Fitting a helical minibinder to a CheW-like domain

This site on a CheW-like domain-containing protein from Pseudomonadota poses a problem of mixed chemistry. Hydrophobic side chains on its strands and loops lie among acids, amides and exposed backbone, and a binder has to cover the former without stranding the latter. The candidate is a 64-residue minibinder that meets the site with two helices.

Target sequence: MSRQIIKPFELLLEYEKRSVSHALGSAEEETDLGDWSGIGFKVGDIHLISAVNNVNEVVILPELIRIPGIDPWVLGLVNIRSNLIPAIDLRLYLTGEPAKLTKHSRMLVINQPGGQAGLVVEEVFGQRHFKQSQWEDVEGENNSKIYSYCDKFFSHDEVVWNVFAMEQLVQDTQFQNASIK

Starting binder sequence: SPKSIEELYDEKFKKSTKEILKTLRKFAEKYGVSPDSESYKQVERFLLRYIGRRVARELKELLQ

Modelled complex:
């Protein structure tokens, strides 16, 4: 047998992986041996991932009241446990195309200068774990606003997870409504 | 022009904020959020700062 090579140990590891994954639902995050954790989400067709410590919580989009006369990327106001928070259409802000809101849509509650904000996204994939050694640098010019927040990515299971710099977003003057043109 | 830039700004700002502040108060009342709460004040400051910058930008474009 030129390949007596499916060693019992490797096969056992594969069964452990499948068993843990099968038993978990969302606990895949707990079995990773990575030194970096992020929340995966989708903006249009682009998979993004932001450090888990940038996101206070993920919620189903609450009742929203629209604000007359404000830019369309500010969807309105929501209430989270007696805290009023502006809700932002992240896709519209980053790409100029409105998010397609469905029952799968979620809001990422984040901190910003002057309070909290809710980033409305089209889907959340939960917590993911990676080793920082798995980062791949983005080379060349970024010709889109969304990629200007991304300088690294992970590739996993044929999905490219673009590392989104949430800290850069919340400090940008345009996001804070201070844009002067 | 009979009106100063400051007067035009103040008029546009007041007009632009009227419905937004009314909407904020109604929504806050619905959920029992006091106007004295920190989150109400933070949202109010966010909205007023946003509108102020928008009005200033619009006046700058008009006067070019």
């Amino acid at each position: 047998m030129s390949r007596q090579i499916i060693k019992p140990f490797e096969l056992l590891l594969e069964y452990e992986k499948r068993s843990v994954s099968h038993a978990l639902g969302s606990a895949e995050e707990e079995t990773d041996l990575g030194d970096w954790s992020g929340i995966g989400f989708k903006v249009g067709d682009i998979h993004l991932i932001s450090a888990v410590n940038n996101v206070n919580e993920v919620v189903i989009l609450p009742e929203l009241i629209r604000i007359p006369g404000i830019d369309p990327w500010v969807l309105g106001l929501v209430n989270i446990r007696s805290n009023l928070i502006p809700a932002i259409d992240l896709r519209l802000y980053l790409t100029g195309e409105p998010a397609k809101l469905t029952k799968h849509s979620r809001m990422l509650v984040i901190n910003q200068p002057g309070g909290q904000a809710g980033l409305v996204v089209e889907e959340v994939f939960g917590q993911r774990h990676f080793k920082q050694s798995q980062w791949e640098d983005v080379e060349g010019e970024n010709n889109s606003k969304i990629y200007s927040y991304c300088d690294k990515f992970f590739s996993h299971d044929e999905v490219v997870w673009n590392v989104f710099a949430m800290e850069q977003l919340v400090q940008d003057t345009q996001f804070q409504n201070a844009s002067i043109k | 022009s009979p009106k100063s830039i400051e007067e035009l700004y103040d008029e546009k700002f007041k007009k632009s904020t009227k419905e937004i502040l009314k909407t904020l108060r109604k929504f806050a009342e619905k959920y029992g959020v006091s106007p004295d709460s920190e989150s109400y004040k933070q949202v109010e400051r966010f909205l007023l700062r946003y509108i102020g910058r928008r009005v200033a930008r619009e006046l700058k474009e008009l006067l070019q």

All structures and binding effects described here come from computation, and none has been measured. Each round makes one mutation in the parent, the best design so far.

What does I20P, in the binder's first helix, do? It gives a better predicted binder and is carried forward. Ile20 lies against the target's Ile67 and Pro68, while Pro20 touches only Ile67 in this model. The binder's Tyr50 also loses a hydrogen bond to the backbone of target Asp71, and its Arr53 leaves target Asn177. These losses do not explain the gain, though a compact ring or a local change in helix shape may suit this target loop.

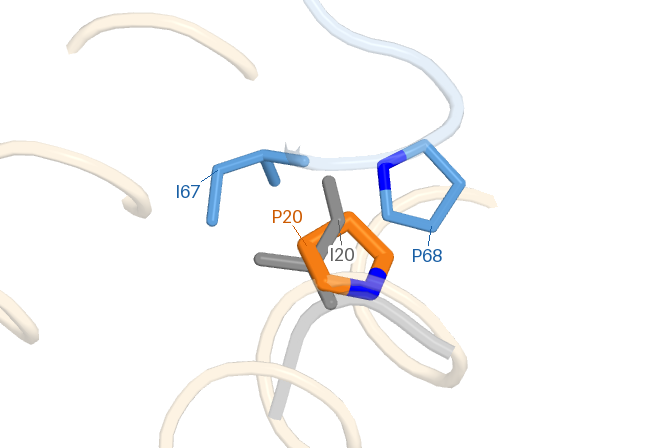
I20P is shown with the old side chain in gray, the new one in orange, and target Ile67 and Pro68 in blue. These views use one predicted model apiece and draw its polar contacts as dashes; the description keeps to bonds found in a majority of the models.

How does V43F, in the second helix, fare? Predicted binding is about the same, so Val43 stays. Valine meets the target's Leu77 and Leu84, and phenylalanine extends that reach to Ile67, Ile85 and Pro86, while binder Ser39 slips off target Asn83. The patch seems to have room for a ring without rewarding it.

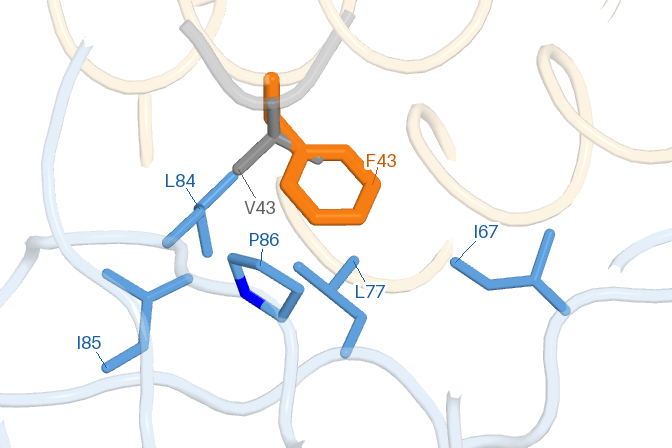
V43F is shown with target Ile67, Leu77, Leu84, Ile85 and Pro86.

What follows from S39L, early in the second helix? The result is a large predicted loss, and the parent stands. Ser39 nestles against the target's Asn83 and Leu84 and hydrogen-bonds to the Leu84 backbone. The leucine variant cannot be placed reliably on the target, so its contacts are unknown. A plausible cause is that leucine's side chain offers that backbone no polar partner.

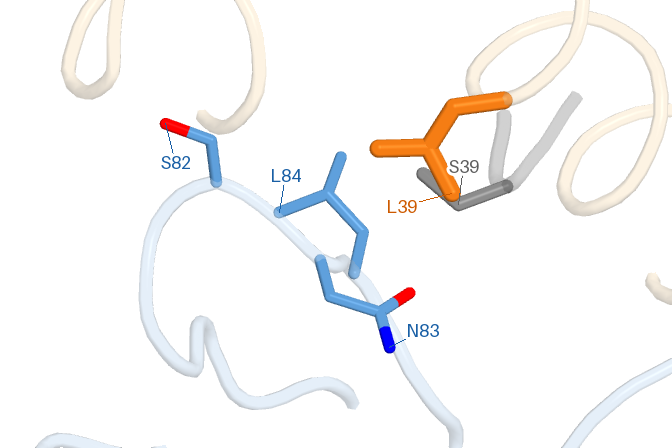
S39L appears beside target Ser82, Asn83 and Leu84.

And T23I, in the first helix? This mutation is expected to help, and it joins the parent. Thr23 touches the target's Ile65 and Pro68; isoleucine keeps both and adds Ile67. Elsewhere, binder Phe46 trades target Asn177 for Val74, and binder Ile51 reaches target Ile70. Replacing a hydroxyl with hydrocarbon probably matches these nonpolar neighbors better.

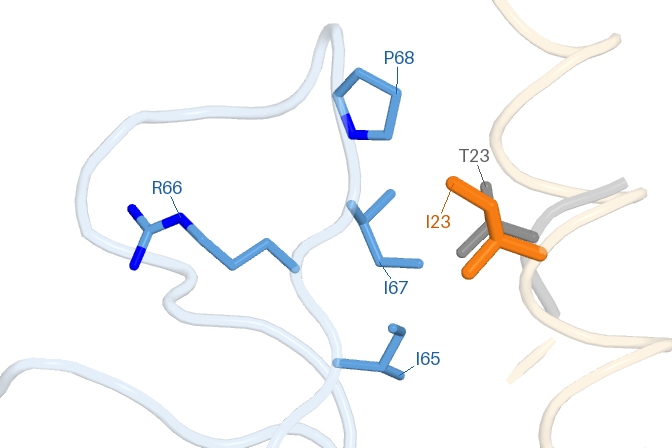
T23I is drawn with target Ile65, Arg66, Ile67 and Pro68.

What happens when R49Q removes a charge from the second helix? The prediction hardly moves, and Arg49 remains. Arginine rests against the target's Asn177 and Ile180, with its own backbone hydrogen-bonded to Asn177. Glutamine retains only the packing against Asn177, which suggests that the other interactions add little.

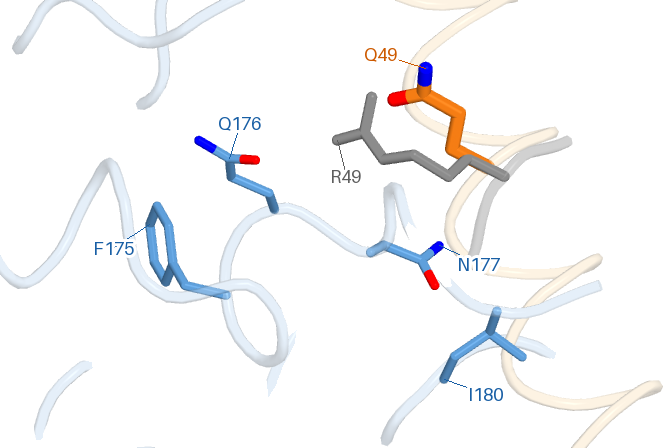
R49Q is shown near target Phe175, Gln176, Asn177 and Ile180.

How does Y31H, late in the first helix, compare? It is expected to bind about as well as the parent, which keeps Tyr31. Both rings touch the target's Asn79, but histidine lacks tyrosine's hydrogen bond to Glu63. Binder Phe27 gains contact with Asn79, while binder Arg49 loses its packing against target Asn177. The hydrogen bond appears either dispensable or offset by the rearrangement.

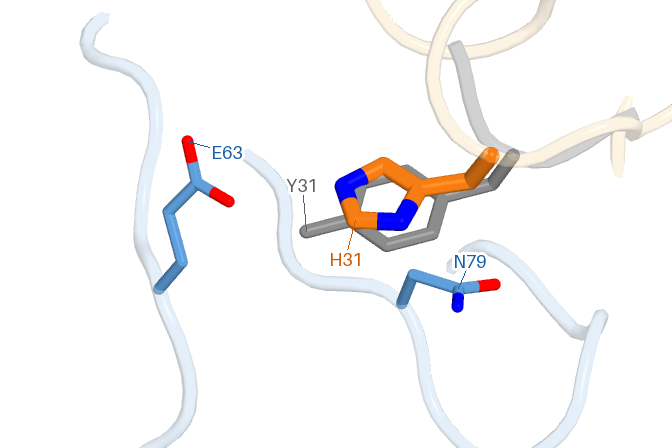
Y31H appears with target Glu63 and Asn79.

What about K30R, one position earlier? No real change in binding is predicted, so Lys30 stays. Either side chain forms a salt bridge with the target's Glu63, and the shape of the positive group seems to matter little.

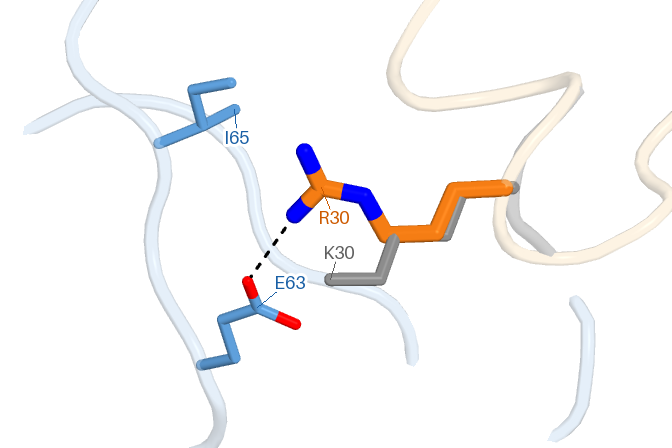
K30R is drawn beside target Glu63 and Ile65.

What does P20L do in the first helix? It makes a far poorer predicted binder, and Pro20 is retained. In the current parent, proline touches the target's Ile67 and Pro68, as does leucine in the variant. The differences lie nearby: binder Glu19, Ile23 and Leu24 lose hold of target Pro68, Ile67 and Leu77, respectively, although binder Ser39 and Phe46 gain contacts. Leucine may unseat the first helix. Since proline also outperforms isoleucine, the position seems to prefer its compact ring to a larger branched chain.

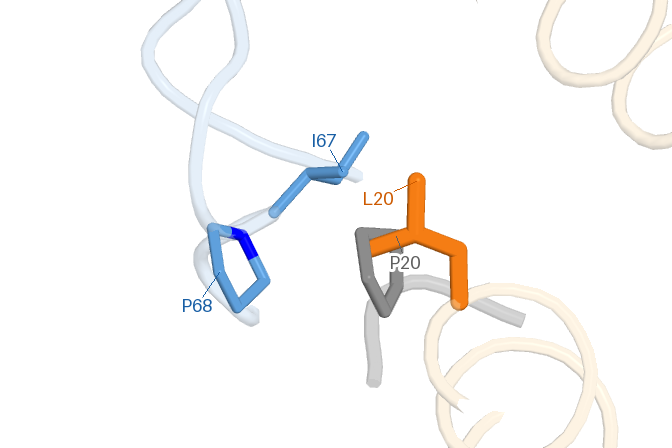
P20L is shown against target Ile67 and Pro68.

How does the complex respond to Y50M, in the second helix? The mutation is predicted to stabilize it greatly and becomes part of the parent. Tyr50 lies against the target's Trp73 and Val74 and hydrogen-bonds to the Phe175 backbone. Methionine gives up that bond and Val74, keeps Trp73, and reaches Ile70, Gln176 and Asn177; binder Arg53 also picks up target Gln174. A flexible nonpolar chain probably fits between these target segments better than a rigid ring.

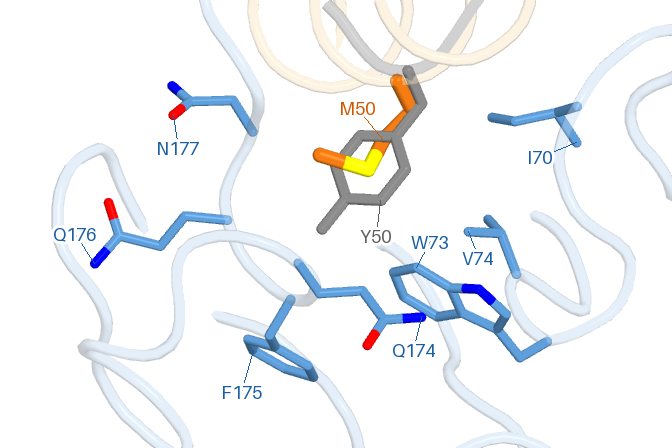
Y50M appears among target Ile70, Trp73, Val74, Gln174, Phe175, Gln176 and Asn177.

What is the effect of Y9Q, early in the first helix? It is predicted to be neutral and is not kept. Neither side chain makes lasting contact with the target, which likely accounts for the indifference.

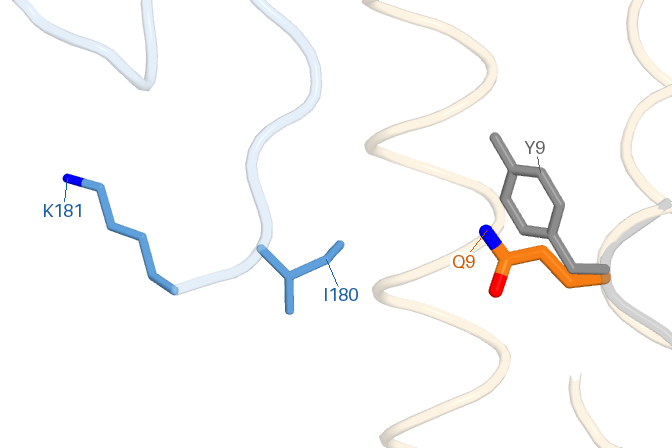
Y9Q is drawn with target Ile180 and Lys181.

How does S39N fare in the second helix? Expected binding is level with the parent's, and Ser39 stays. Asparagine preserves serine's contact with target Asn83 and its hydrogen bond to the Leu84 backbone, adding a hydrogen bond to Asn83 and packing against Leu84. Contacts elsewhere are both gained and lost. Because asparagine is close to leucine in size, the contrast with S39L points to hydrogen bonding, more than smallness, as the requirement here.

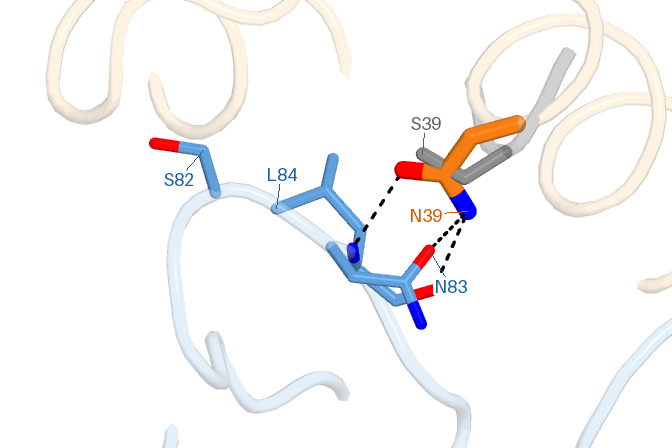
S39N is shown beside target Ser82, Asn83 and Leu84.

What comes of F46N, midway along the second helix? The variant is expected to be a weaker binder and is set aside. Phe46 covers the target's Val74 and Pro86, whereas asparagine finds no stable partner. Binder Leu47 gains target Ile70, but binder Leu24, Gln42 and Val43 each lose packing. The short amide presumably leaves a hydrophobic patch uncovered.

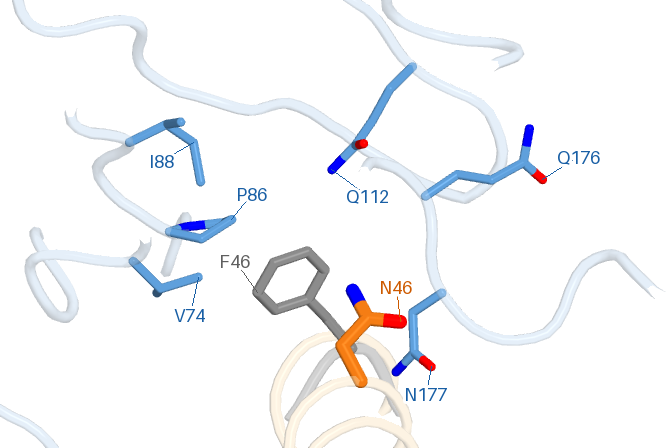
F46N appears with target Val74, Pro86, Ile88, Gln112, Gln176 and Asn177.

And I51V, which shortens a side chain in the second helix? Predicted binding holds steady, so the parent keeps Ile51. Both residues reach the target's Ile70, suggesting that the extra carbon is unnecessary. Meanwhile, binder Met50 gains target Val74 and binder Pro20 loses target Pro68.

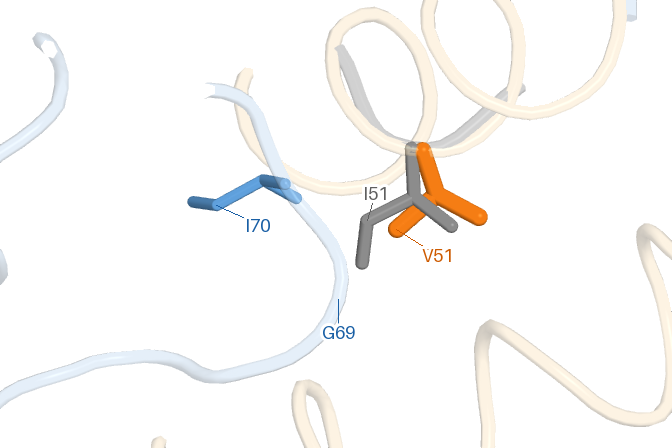
I51V is drawn next to target Gly69 and Ile70.

What does D10G do in the first helix? It brings neither a predicted gain nor a loss, and Asp10 remains. Neither residue engages the target consistently. Glycine often weakens helices, but no such cost is evident here.

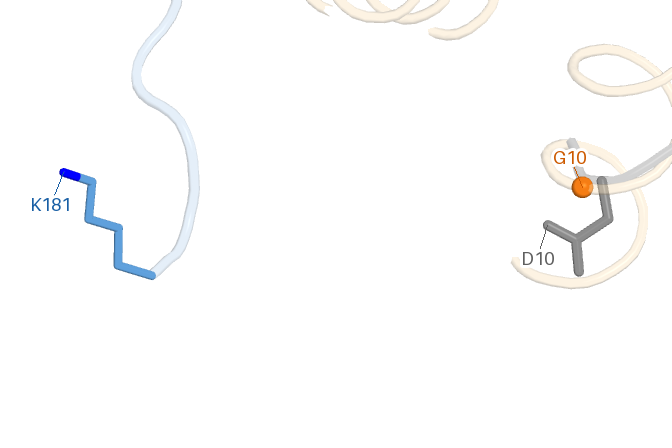
D10G is shown with target Lys181.

How does A56Q, late in the second helix, compare? Binding is expected to be much the same, and Ala56 stays. Alanine sits against the target's Ile180, while glutamine only grazes Lys181. This edge of the interface appears to contribute little.

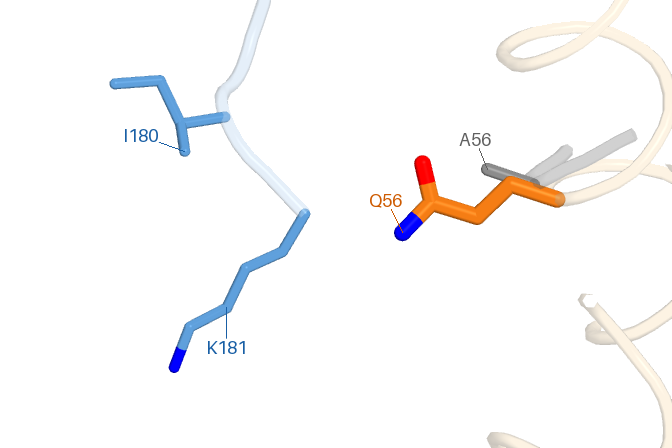
A56Q appears near target Ile180 and Lys181.

The best design of the series carries I20P+T23I+Y50M. It is a far better predicted binder than the start, and its interface is modelled with confidence.

Final binder sequence: SPKSIEELYDEKFKKSTKEPLKILRKFAEKYGVSPDSESYKQVERFLLRMIGRRVARELKELLQ

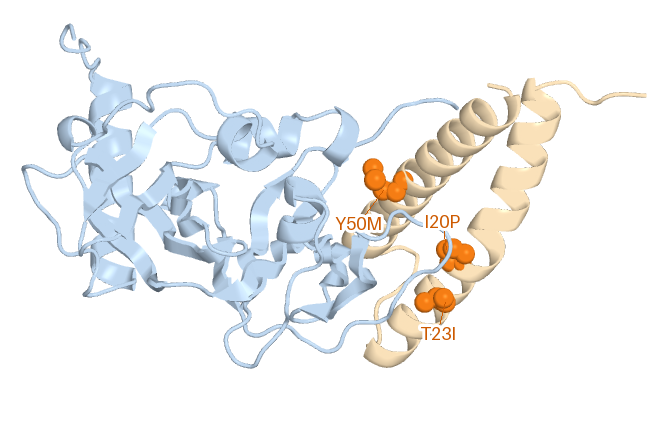
The whole final complex shows the target in pale blue and the binder in pale orange, with side chains that differ from the start as orange spheres.

For this target, the predictions favor a closely fitted hydrophobic face. On the binder's first helix, that means proline at 20 and isoleucine at 23 against the target's Ile65 to Pro68 loop. On the second, it means flexible methionine at 50 beside target Ile70 and Trp73, and phenylalanine at 46 over target Val74 and Pro86. Binder Phe27, Val43 and Leu47 complete the modelled core around target Leu77, though of these only position 43 is varied.

Among polar positions, the predictions favor serine or asparagine at binder position 39, hydrogen-bonded to the target's Leu84 backbone. Lysine or arginine at 30 pairs with target Glu63, while binder Arg53 and Arg57 form salt bridges with target Asp71 whose value is untested. Binder positions 9, 10, 31, 43, 49, 51 and 56 tolerate the substitutions tried. The choices to avoid, as predicted, are leucine at 20 or 39 and a short polar residue such as asparagine at 46.